# Ranking nanobody variants against the copper chaperone PCu(A)C

The target was the copper chaperone PCu(A)C from Actinomycetes.

Target sequence: MQFRHALIAAAAALSLAACGTASAPAAAPGASSSPRPSGPALSITDPWVKTAAKGMSAAFGTLTNTSGQDITVLSASTPVSPMVELHETVEDGGKSVMRAKDGGFVVPAGGTLELKPGGNHIMLMGLKEPVLPGAEVSFSLALAGGGTMEFTAVGKDFAGANETYQPGHGG

Starting nanobody, numbered sequentially along the chain: EVQLVESGGGLVQPGRSLTLSCAASGSGFELADMGWYRQAPGKQRELVAAIFGRYREYADSVKGRFTISRDNAKNSIYLQMNSLRPEDTALYYCARKDGPLSPKIYWGQGTQVTVSS

In silico complex, binder last:
Amino acid sequence: MQFRHALIAAAAALSLAACGTASAPAAAPGASSSPRPSGPALSITDPWVKTAAKGMSAAFGTLTNTSGQDITVLSASTPVSPMVELHETVEDGGKSVMRAKDGGFVVPAGGTLELKPGGNHIMLMGLKEPVLPGAEVSFSLALAGGGTMEFTAVGKDFAGANETYQPGHGG
Amino acid sequence: EVQLVESGGGLVQPGRSLTLSCAASGSGFELADMGWYRQAPGKQRELVAAIFGRYREYADSVKGRFTISRDNAKNSIYLQMNSLRPEDTALYYCARKDGPLSPKIYWGQGTQVTVSS
């Protein structure tokens, strides 16, 4: 025991004493010792990157925001690509159009945003090295208001055809 | 139905220039993932240049000599080929993918470039 000459805690020693007496500075608050979850408010489920020998690829997954406010992802970066853009696919005049997402990705408070082929995605351009099946590719998301969210995605073949299907090409 | 119409091939002397054109049907204001490929006799078809949005990619053998560009008003891409060499002789194909992740590639019928002294 020793806790503290510090307590104070008289009360309960019992309550065990916890508090004793020489209580640690009030900097150890009990009620607020239910600190906010130590994990990040934004997370990603099943992150993956389409395999590619060179050139361009994309990253996917489901972003989940457990906070009470919208989280905006302004940009993404990865060591394997010098040019990374947040893209959306929209219908315009009956035509699917892929373009950079103006204003970034907004993940609603308490909600999710799916990144999937044919939808929102993180586009990688000018790959510095191949993305092989099973490769681990690191990403960092820059968030509005400051801060980052980092994750590692796994290389996966997409639809079983990660090479261009071309008559007459040997590969 | 997507169609690609190449033009601008021909016979040229080494060191000269040539511009290839490809008019693409079905493209909107922003072009799809477009590119030029070439196939020399007895060789595999290879990428020469690609363009997608602001991204451009070139084969090492043509960097500094060839430039890919696009004209959104004409729904067309171009390949400016400078300082042509005999090893640039090939059938040049225009290619389109609806996006970088699309498995389907649309091909033109090709335009012949012959570089010979």
């Amino acid at each position: 025991m020793q806790f503290r000459h510090a307590l104070i805690a008289a009360a309960a020693a019992l309550s065990l004493a916890a508090c004793g007496t020489a209580s640690a500075p009030a900097a150890a608050p009990g009620a607020s010792s239910s600190p906010r979850p130590s994990g990040p408010a934004l997370s990603i489920t099943d992150p993956w990157v389409k395999t590619a020998a060179k050139g361009m690829s994309a990253a996917f997954g489901t972003l989940t925001n457990t906070s009470g406010q919208d989280i905006t992802v302004l940009s993404a970066s990865t060591p394997v690509s010098p040019m990374v853009e947040l893209h959306e696919t929209v219908e315009d005049g009956g035509k699917s159009v892929m373009r950079a997402k103006d204003g970034g990705f907004v993940v609603p408070a308490g909600g999710t945003l799916e990144l999937k082929p044919g939808g929102n995605h993180i586009m990688l351009m000018g790959l510095k090295e191949p993305v092989l099946p099973g490769a681990e590719v690191s990403f960092s998301l820059a968030l509005a208001g400051g801060g980052t969210m980092e994750f590692t995605a796994v290389g996966k073949d997409f639809a079983g055809a990660n090479e261009t299907y071309q008559p007459g090409h040997g590969g | 139905e997507v169609q690609l119409v190449e033009s601008g091939g021909g016979l040229v002397q080494p060191g000269r220039s040539l511009t290839l054109s490809c008019a693409a049907s079905g493209s909107g204001f922003e072009l799809a993932d477009m590119g030029w490929y070439r196939q020399a006799p007895g060789k595999q078809r290879e990428l020469v240049a690609a363009i997608f949005g602001r991204y451009r990619e070139y084969a090492d053998s043509v960097k500094g000599r060839f430039t890919i560009s696009r004209d959104n008003a004409k729904n067309s891409i171009y390949l400016q080929m400078n300082s042509l060499r005999p090893e640039d002789t090939a059938l040049y194909y225009c290619a389109r993918k609806d996006g970088p992740l699309s498995p389907k590639i649309y091909w033109g019928q090709g335009t012949q470039v012959t570089v010979s002294s």

All structures and changes in binding described here were predicted by computer, and none was measured in the lab.

1. Following F52R, the binder was predicted to hold the target far less tightly than the starting design. In the binder's CDR2 loop, F52 had rested against target M56, H87 and M125, but with arginine there the binder could not be placed reliably. A flexible, charged side chain was probably a poor substitute for a flat ring among methionines. The starting design remained the template, the best design so far and the basis for the next variant.

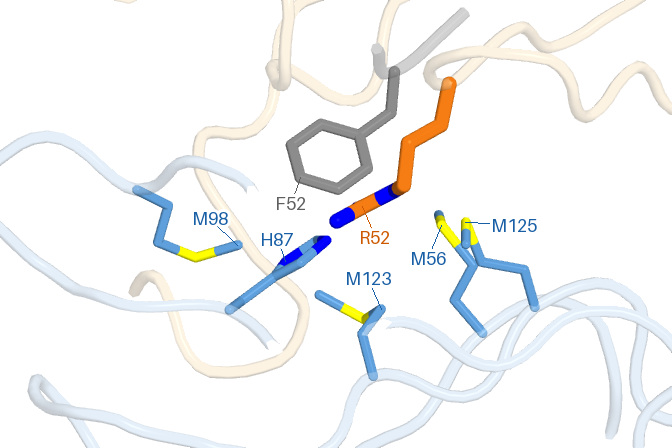
F52R near target M56, H87 and M125, with the old side chain in gray, the new one in orange and target residues in blue. The close-ups each come from a single predicted structure, whose polar contacts are dashed; the description keeps to bonds found in a majority of the models.

2. The binder with F52H was expected to bind much less avidly than the template. Histidine kept a ring at the position that had met target M56, H87 and M125, yet no dependable binding arrangement emerged. Being smaller and more polar than phenylalanine, it may have covered this greasy patch poorly. F52 stayed.

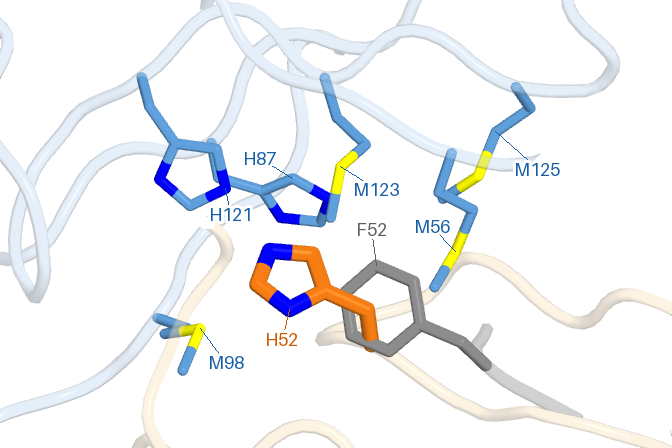
F52H with target M56, H87, H121, M123 and M125.

3. Checked in silico, E30S with F52Y looked like a downgrade. Binder E30, in CDR1, had made no stable contact, while tyrosine added a hydroxyl to the ring facing target M56, H87 and M125. That polar group may have been hard to accommodate, but the variant's placement was uncertain and the two changes could not be separated. Neither was kept.

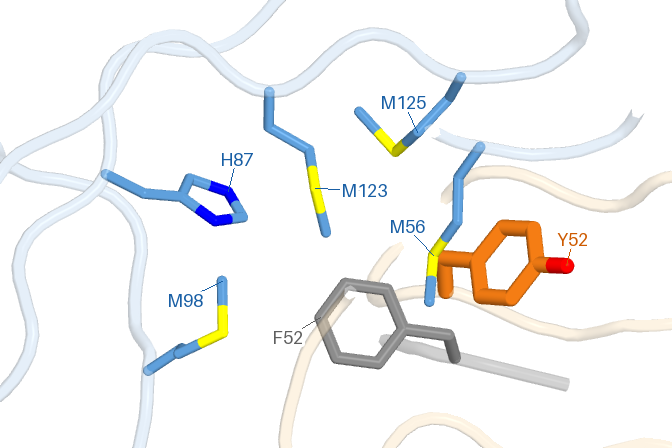
F52Y with target M56, H87, M98, M123 and M125.

4. The S27K variant was predicted to bind about as well as the template. Binder S27, in CDR1, had only grazed target K95. With lysine, the binder shifted and the new side chain found no lasting partner, so little seemed to have been lost or gained. The template kept its serine.

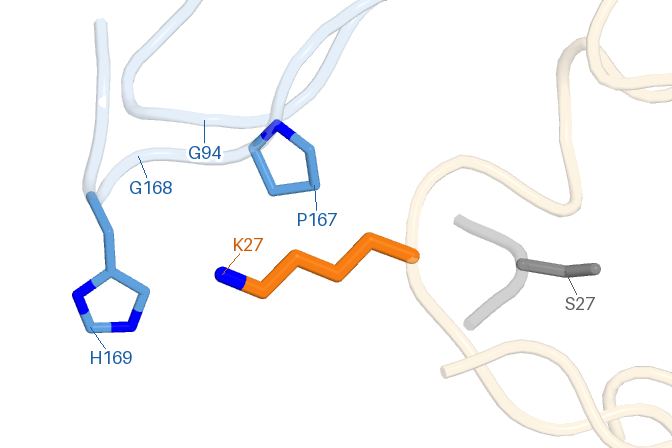
S27K near target G94, P167, G168 and H169, with the old binder laid onto the new pose.

5. Predicted affinity after P103R was essentially unchanged. Binder P103, in CDR3, had no consistent contact with the target, whereas arginine reached target A159 and G160. Those small, uncharged residues perhaps offered too little to reward a long, charged side chain. The change was not carried forward.

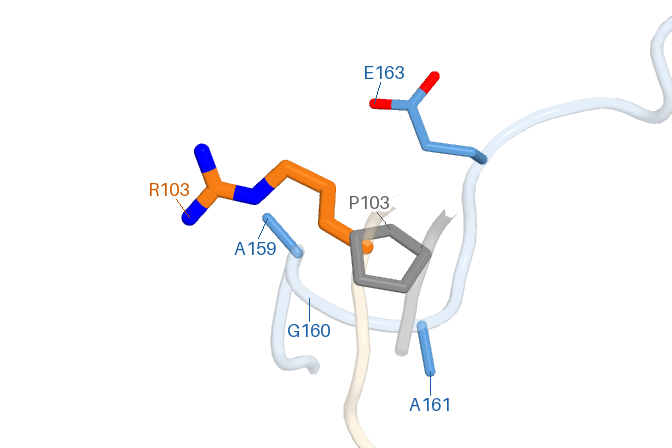
P103R with target A159, G160, A161 and E163.

6. Carrying E57L and I105T, the binder was expected to attach far less firmly. Binder E57 in CDR2 had brushed target K54 and G55, and binder I105 in CDR3 had brushed target T164 and Q166. The variant gave no trustworthy complex. Losing a negative charge near K54 may have mattered, but such light contacts did not explain so large a drop. Both changes were set aside.

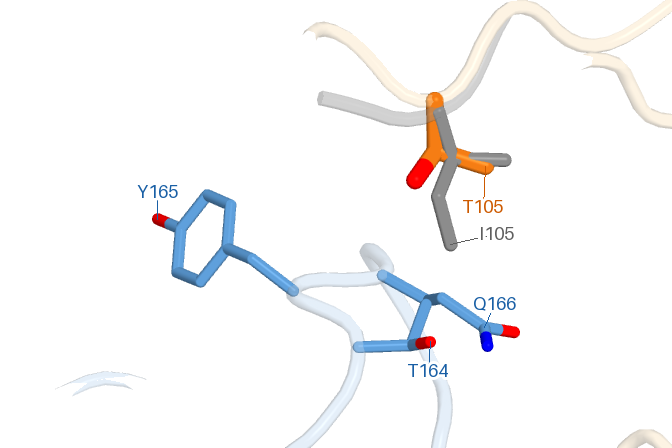
I105T near target T164, Y165 and Q166, with the variant laid onto the earlier design's pose.

7. Following F52H and R54I, modelled binding was much weaker than the template's. Binder R54, in CDR2, had lain against target M83 and formed a salt bridge with target E85, a pairing isoleucine cannot make. The variant had no clear placement and was dropped. Since F52H alone had already caused a large loss, the cost of R54I could not be read from this pair.

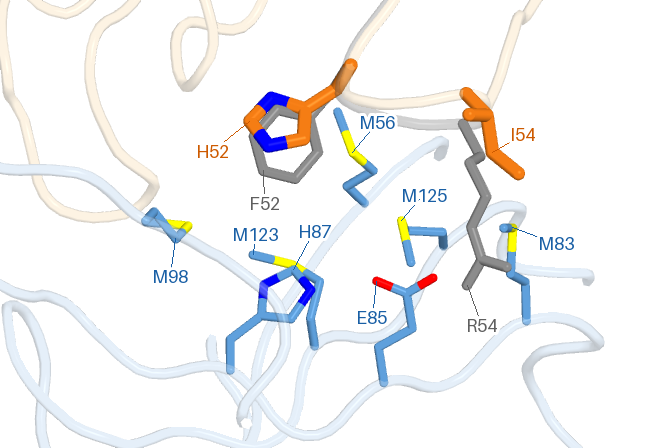
F52H and R54I near target M56, M83, E85, H87 and M125, with the variant laid onto the earlier design's pose.

8. The binder with E30M was expected to bind about as avidly as the template. Its position on the target shifted, but neither glutamate nor methionine at this CDR1 site made a steady contact. A greasier side chain presumably gained nothing without a surface to rest on. E30 was retained.

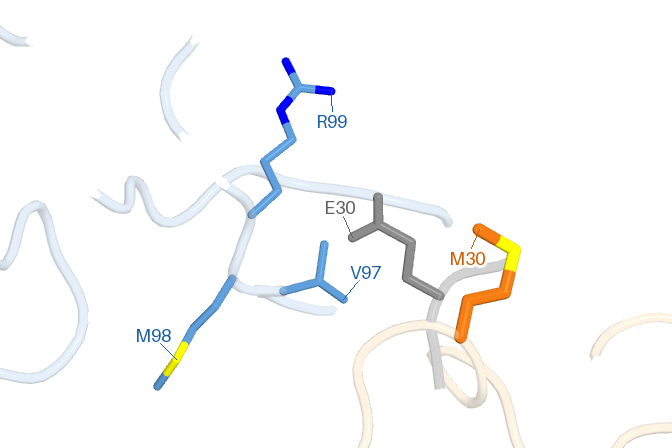
E30M with target V97, M98 and R99.

9. In silico, P103D looked like a wash. Unlike proline, the aspartate formed a salt bridge with target K50. The binder also shifted: its D33 met target M56 and its P100 met target S57 and A58, while its Y55 lost contact with M56. These gains and losses may have cancelled, or the salt bridge may have barely repaid the cost of drawing two charges away from water. The template stood.

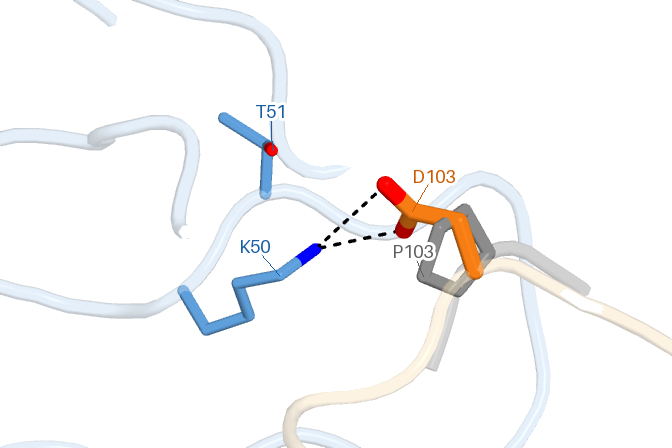
P103D near target K50 and T51, with the old binder laid onto the new pose.

10. The L101F variant was predicted to bind far more avidly than the template. In CDR3, binder L101 had touched target K50, S57 and A58. As the binder settled into a shifted position, phenylalanine kept those partners and also reached target M56, M98 and M123. Methionine's flexible chain and polarizable sulfur pack well against aromatic rings, which plausibly explained the gain. This variant became the template.

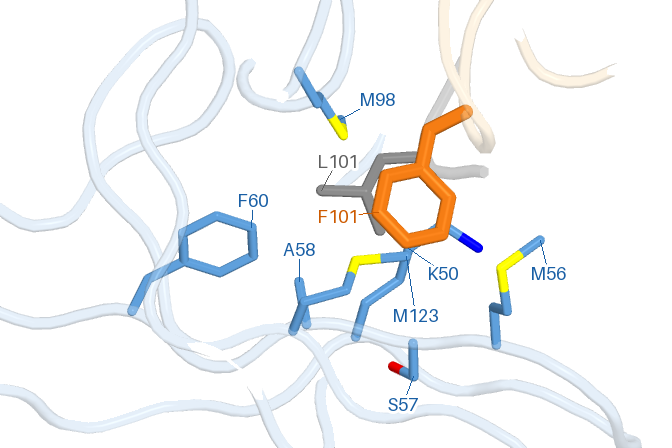
L101F with target K50, M56, S57, A58, M98 and M123.

11. Computed affinity after L31Y and P103L was improved. In CDR1, binder L31 had contacted target V97, and the longer tyrosine extended along that strand to touch R99 as well. Binder L103, like the proline before it, had no regular partner. The contacts pointed toward the tyrosine, but replacing a proline can also alter a loop, so neither change could take the credit alone. Both entered the template.

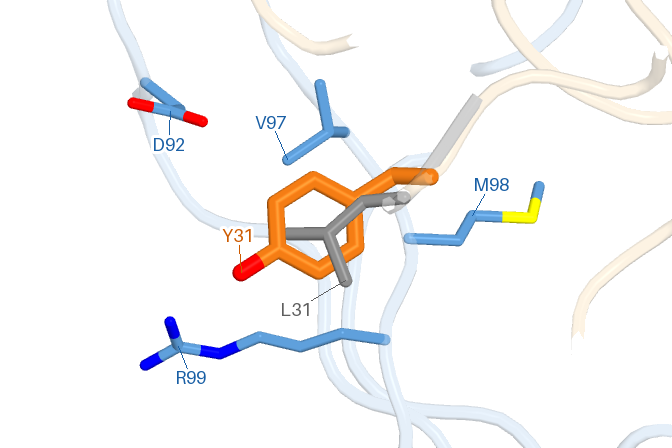
L31Y with target D92, V97, M98 and R99.

12. Carrying S27H and P100I, the binder was predicted to attach much less firmly. At binder position 27, a glancing contact with target K95 gave way to one with target G93. In CDR3, isoleucine kept the proline's contacts with target M98 and M123 but lost M56. The binder moved, and its F101 left target M56, S57 and A58 for F60 and P117. The rigid proline may have been holding the neighboring ring in place, although the histidine could also have contributed. Neither change was kept.

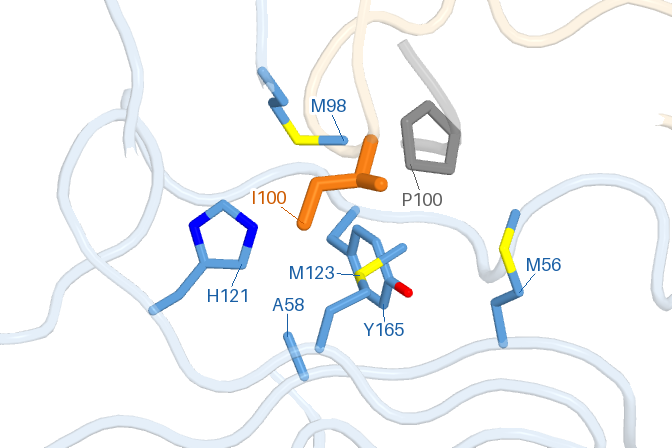
P100I with target M56, A58, M98 and M123.

13. Following D33S and R54W, the binder was expected to grip the target far less tightly. Binder position 33, in CDR1, only skimmed target M56 with either residue. Tryptophan at binder position 54 still lay against target M83, but made a hydrogen bond to target E85 in place of the salt bridge. The binder also shifted, and its Y31 lost target R99. The missing charge pair was a plausible cause, though it was not tested alone. The template was unchanged.

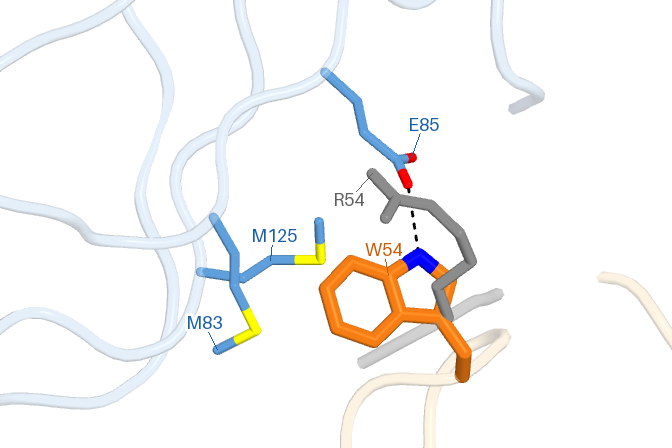
R54W with target M83, E85 and M125.

14. The binder with R54N and E57F was predicted to bind much less avidly than the template. Both changes removed a charge from CDR2: the arginine that had paired with target E85, and the glutamate that had sat near target K54 and G55. No reliable complex was obtained. A poorer charge match seemed a reasonable explanation, but the share of each change was unknown, and both were discarded.

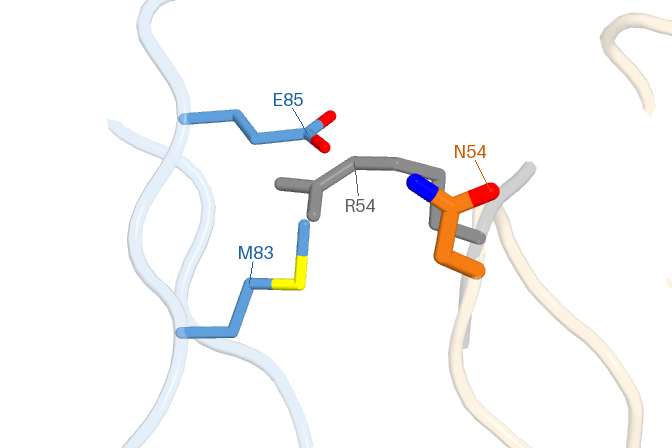
R54N with target M83 and E85.

15. Evaluated in silico, E57Q looked like a step down. Glutamine kept the glutamate's faint contacts with target K54 and G55 and, as the binder shifted, added another with target H169. Because the two side chains are similar in size, the result suggested that the negative charge helped, perhaps through a loose attraction to K54. E57 stayed in the template.

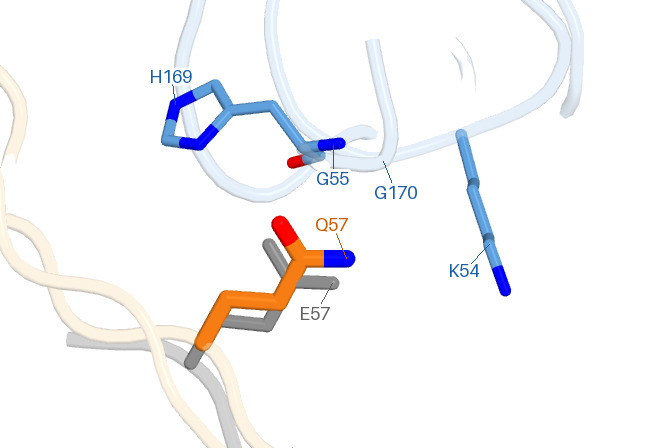
E57Q with target K54, G55, H169 and G170.

16. The variant with R54V and Y55T was expected to bind far less avidly than the template. Binder R54 had engaged target M83 and E85, while its CDR2 neighbor Y55 had spread over target M56, M83, M125 and G126. The variant could not be positioned with confidence. Two short, branched side chains probably lacked the reach to cover that surface, and neither could supply a salt bridge. The pair was rejected.

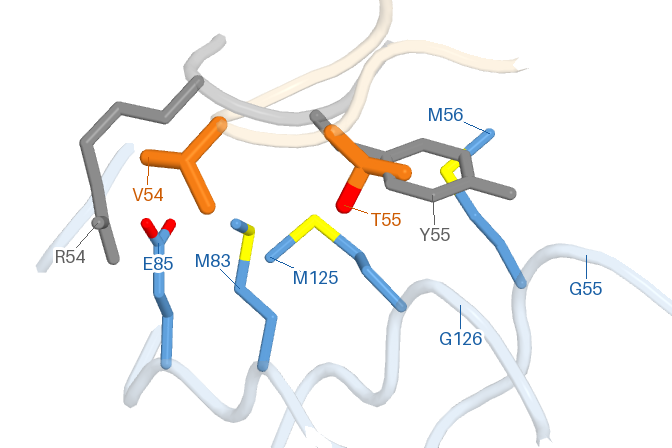
R54V and Y55T near target M56, M83, E85, M125 and G126, with the variant laid onto the earlier design's pose.

17. Predicted affinity after R54F and F101L was sharply reduced. One change removed the binder's charged partner for target E85, and the other removed the ring that had reached target M56, M98 and M123. Where the variant would sit was unclear. Leucine had already ranked well below phenylalanine in variant 10, so F101L probably accounted for some of the loss, leaving the share of R54F unresolved. Neither was adopted.

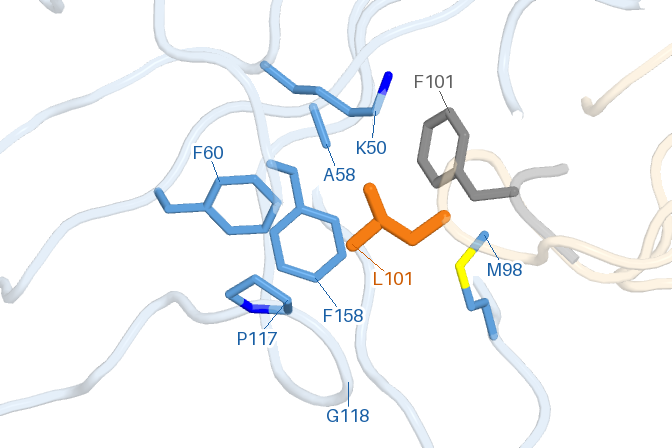
F101L with target K50, A58, F60 and M98.

18. Carrying G99T, the binder was predicted to attach more firmly. Binder G99, in CDR3, had made no lasting contact, whereas threonine rested on the target strand at V97 and M98. Elsewhere, binder S27 gained a hydrogen bond to the backbone of target D92, and binder R96 no longer sat close to the like charge of target K95, although binder P100 lost target M98. The added packing, the eased repulsion and a less flexible loop may all have helped. The change was kept.

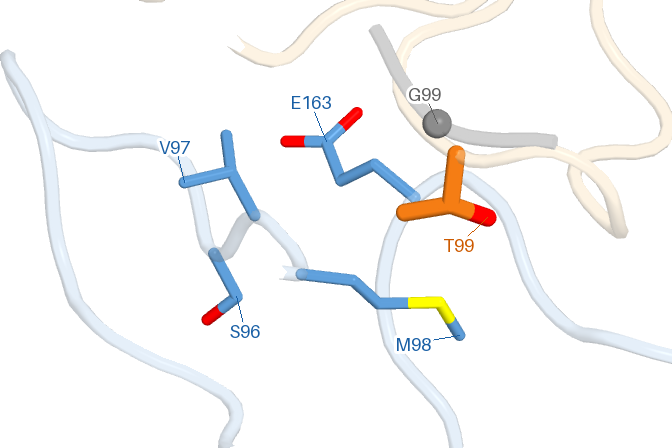
G99T with target S96, V97, M98 and E163.

The best design overall was variant 18, which carried L31Y, G99T, L101F and P103L. It was predicted to bind far better than the starting nanobody, and its interface was modelled with confidence.

Final sequence: EVQLVESGGGLVQPGRSLTLSCAASGSGFEYADMGWYRQAPGKQRELVAAIFGRYREYADSVKGRFTISRDNAKNSIYLQMNSLRPEDTALYYCARKDTPFSLKIYWGQGTQVTVSS

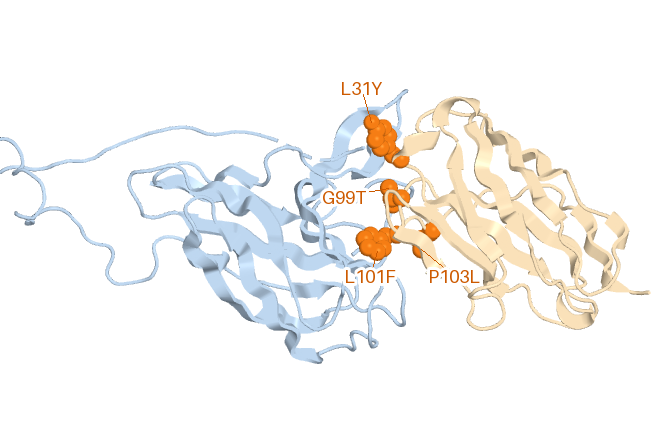
The whole final complex, with the target in pale blue, the binder in pale orange and the side chains that differ from the start as orange spheres.

Against this target, the predictions favored aromatic rings on a methionine-rich surface. Binder F101 gave the clearest case, reaching target M56, M98 and M123 where leucine had not. Binder F52 covered target M56, H87, M123 and M125, and ranked far above histidine or arginine. Binder Y55 lay on the adjoining surface around target M83 and M125, though it was only ever replaced alongside another change.

Around that core, the predictions favored threonine over glycine at binder position 99, against target V97 and M98. The best design also had tyrosine at 31, against target V97 and R99, and proline at 100, both supported only by paired changes. Matching charges completed the interface: binder R54 paired with target E85, binder E57 outranked glutamine near target K54, and binder D98, which was never varied, paired with target K95.

The predictions argued against putting polar side chains at binder position 52, shrinking 101 or neutralizing 57. They also counselled keeping R54, since every variant without it fared far worse, although each carried a second change. Single changes at binder positions 27, 30 and 103 brought no predicted benefit, even when one added a salt bridge.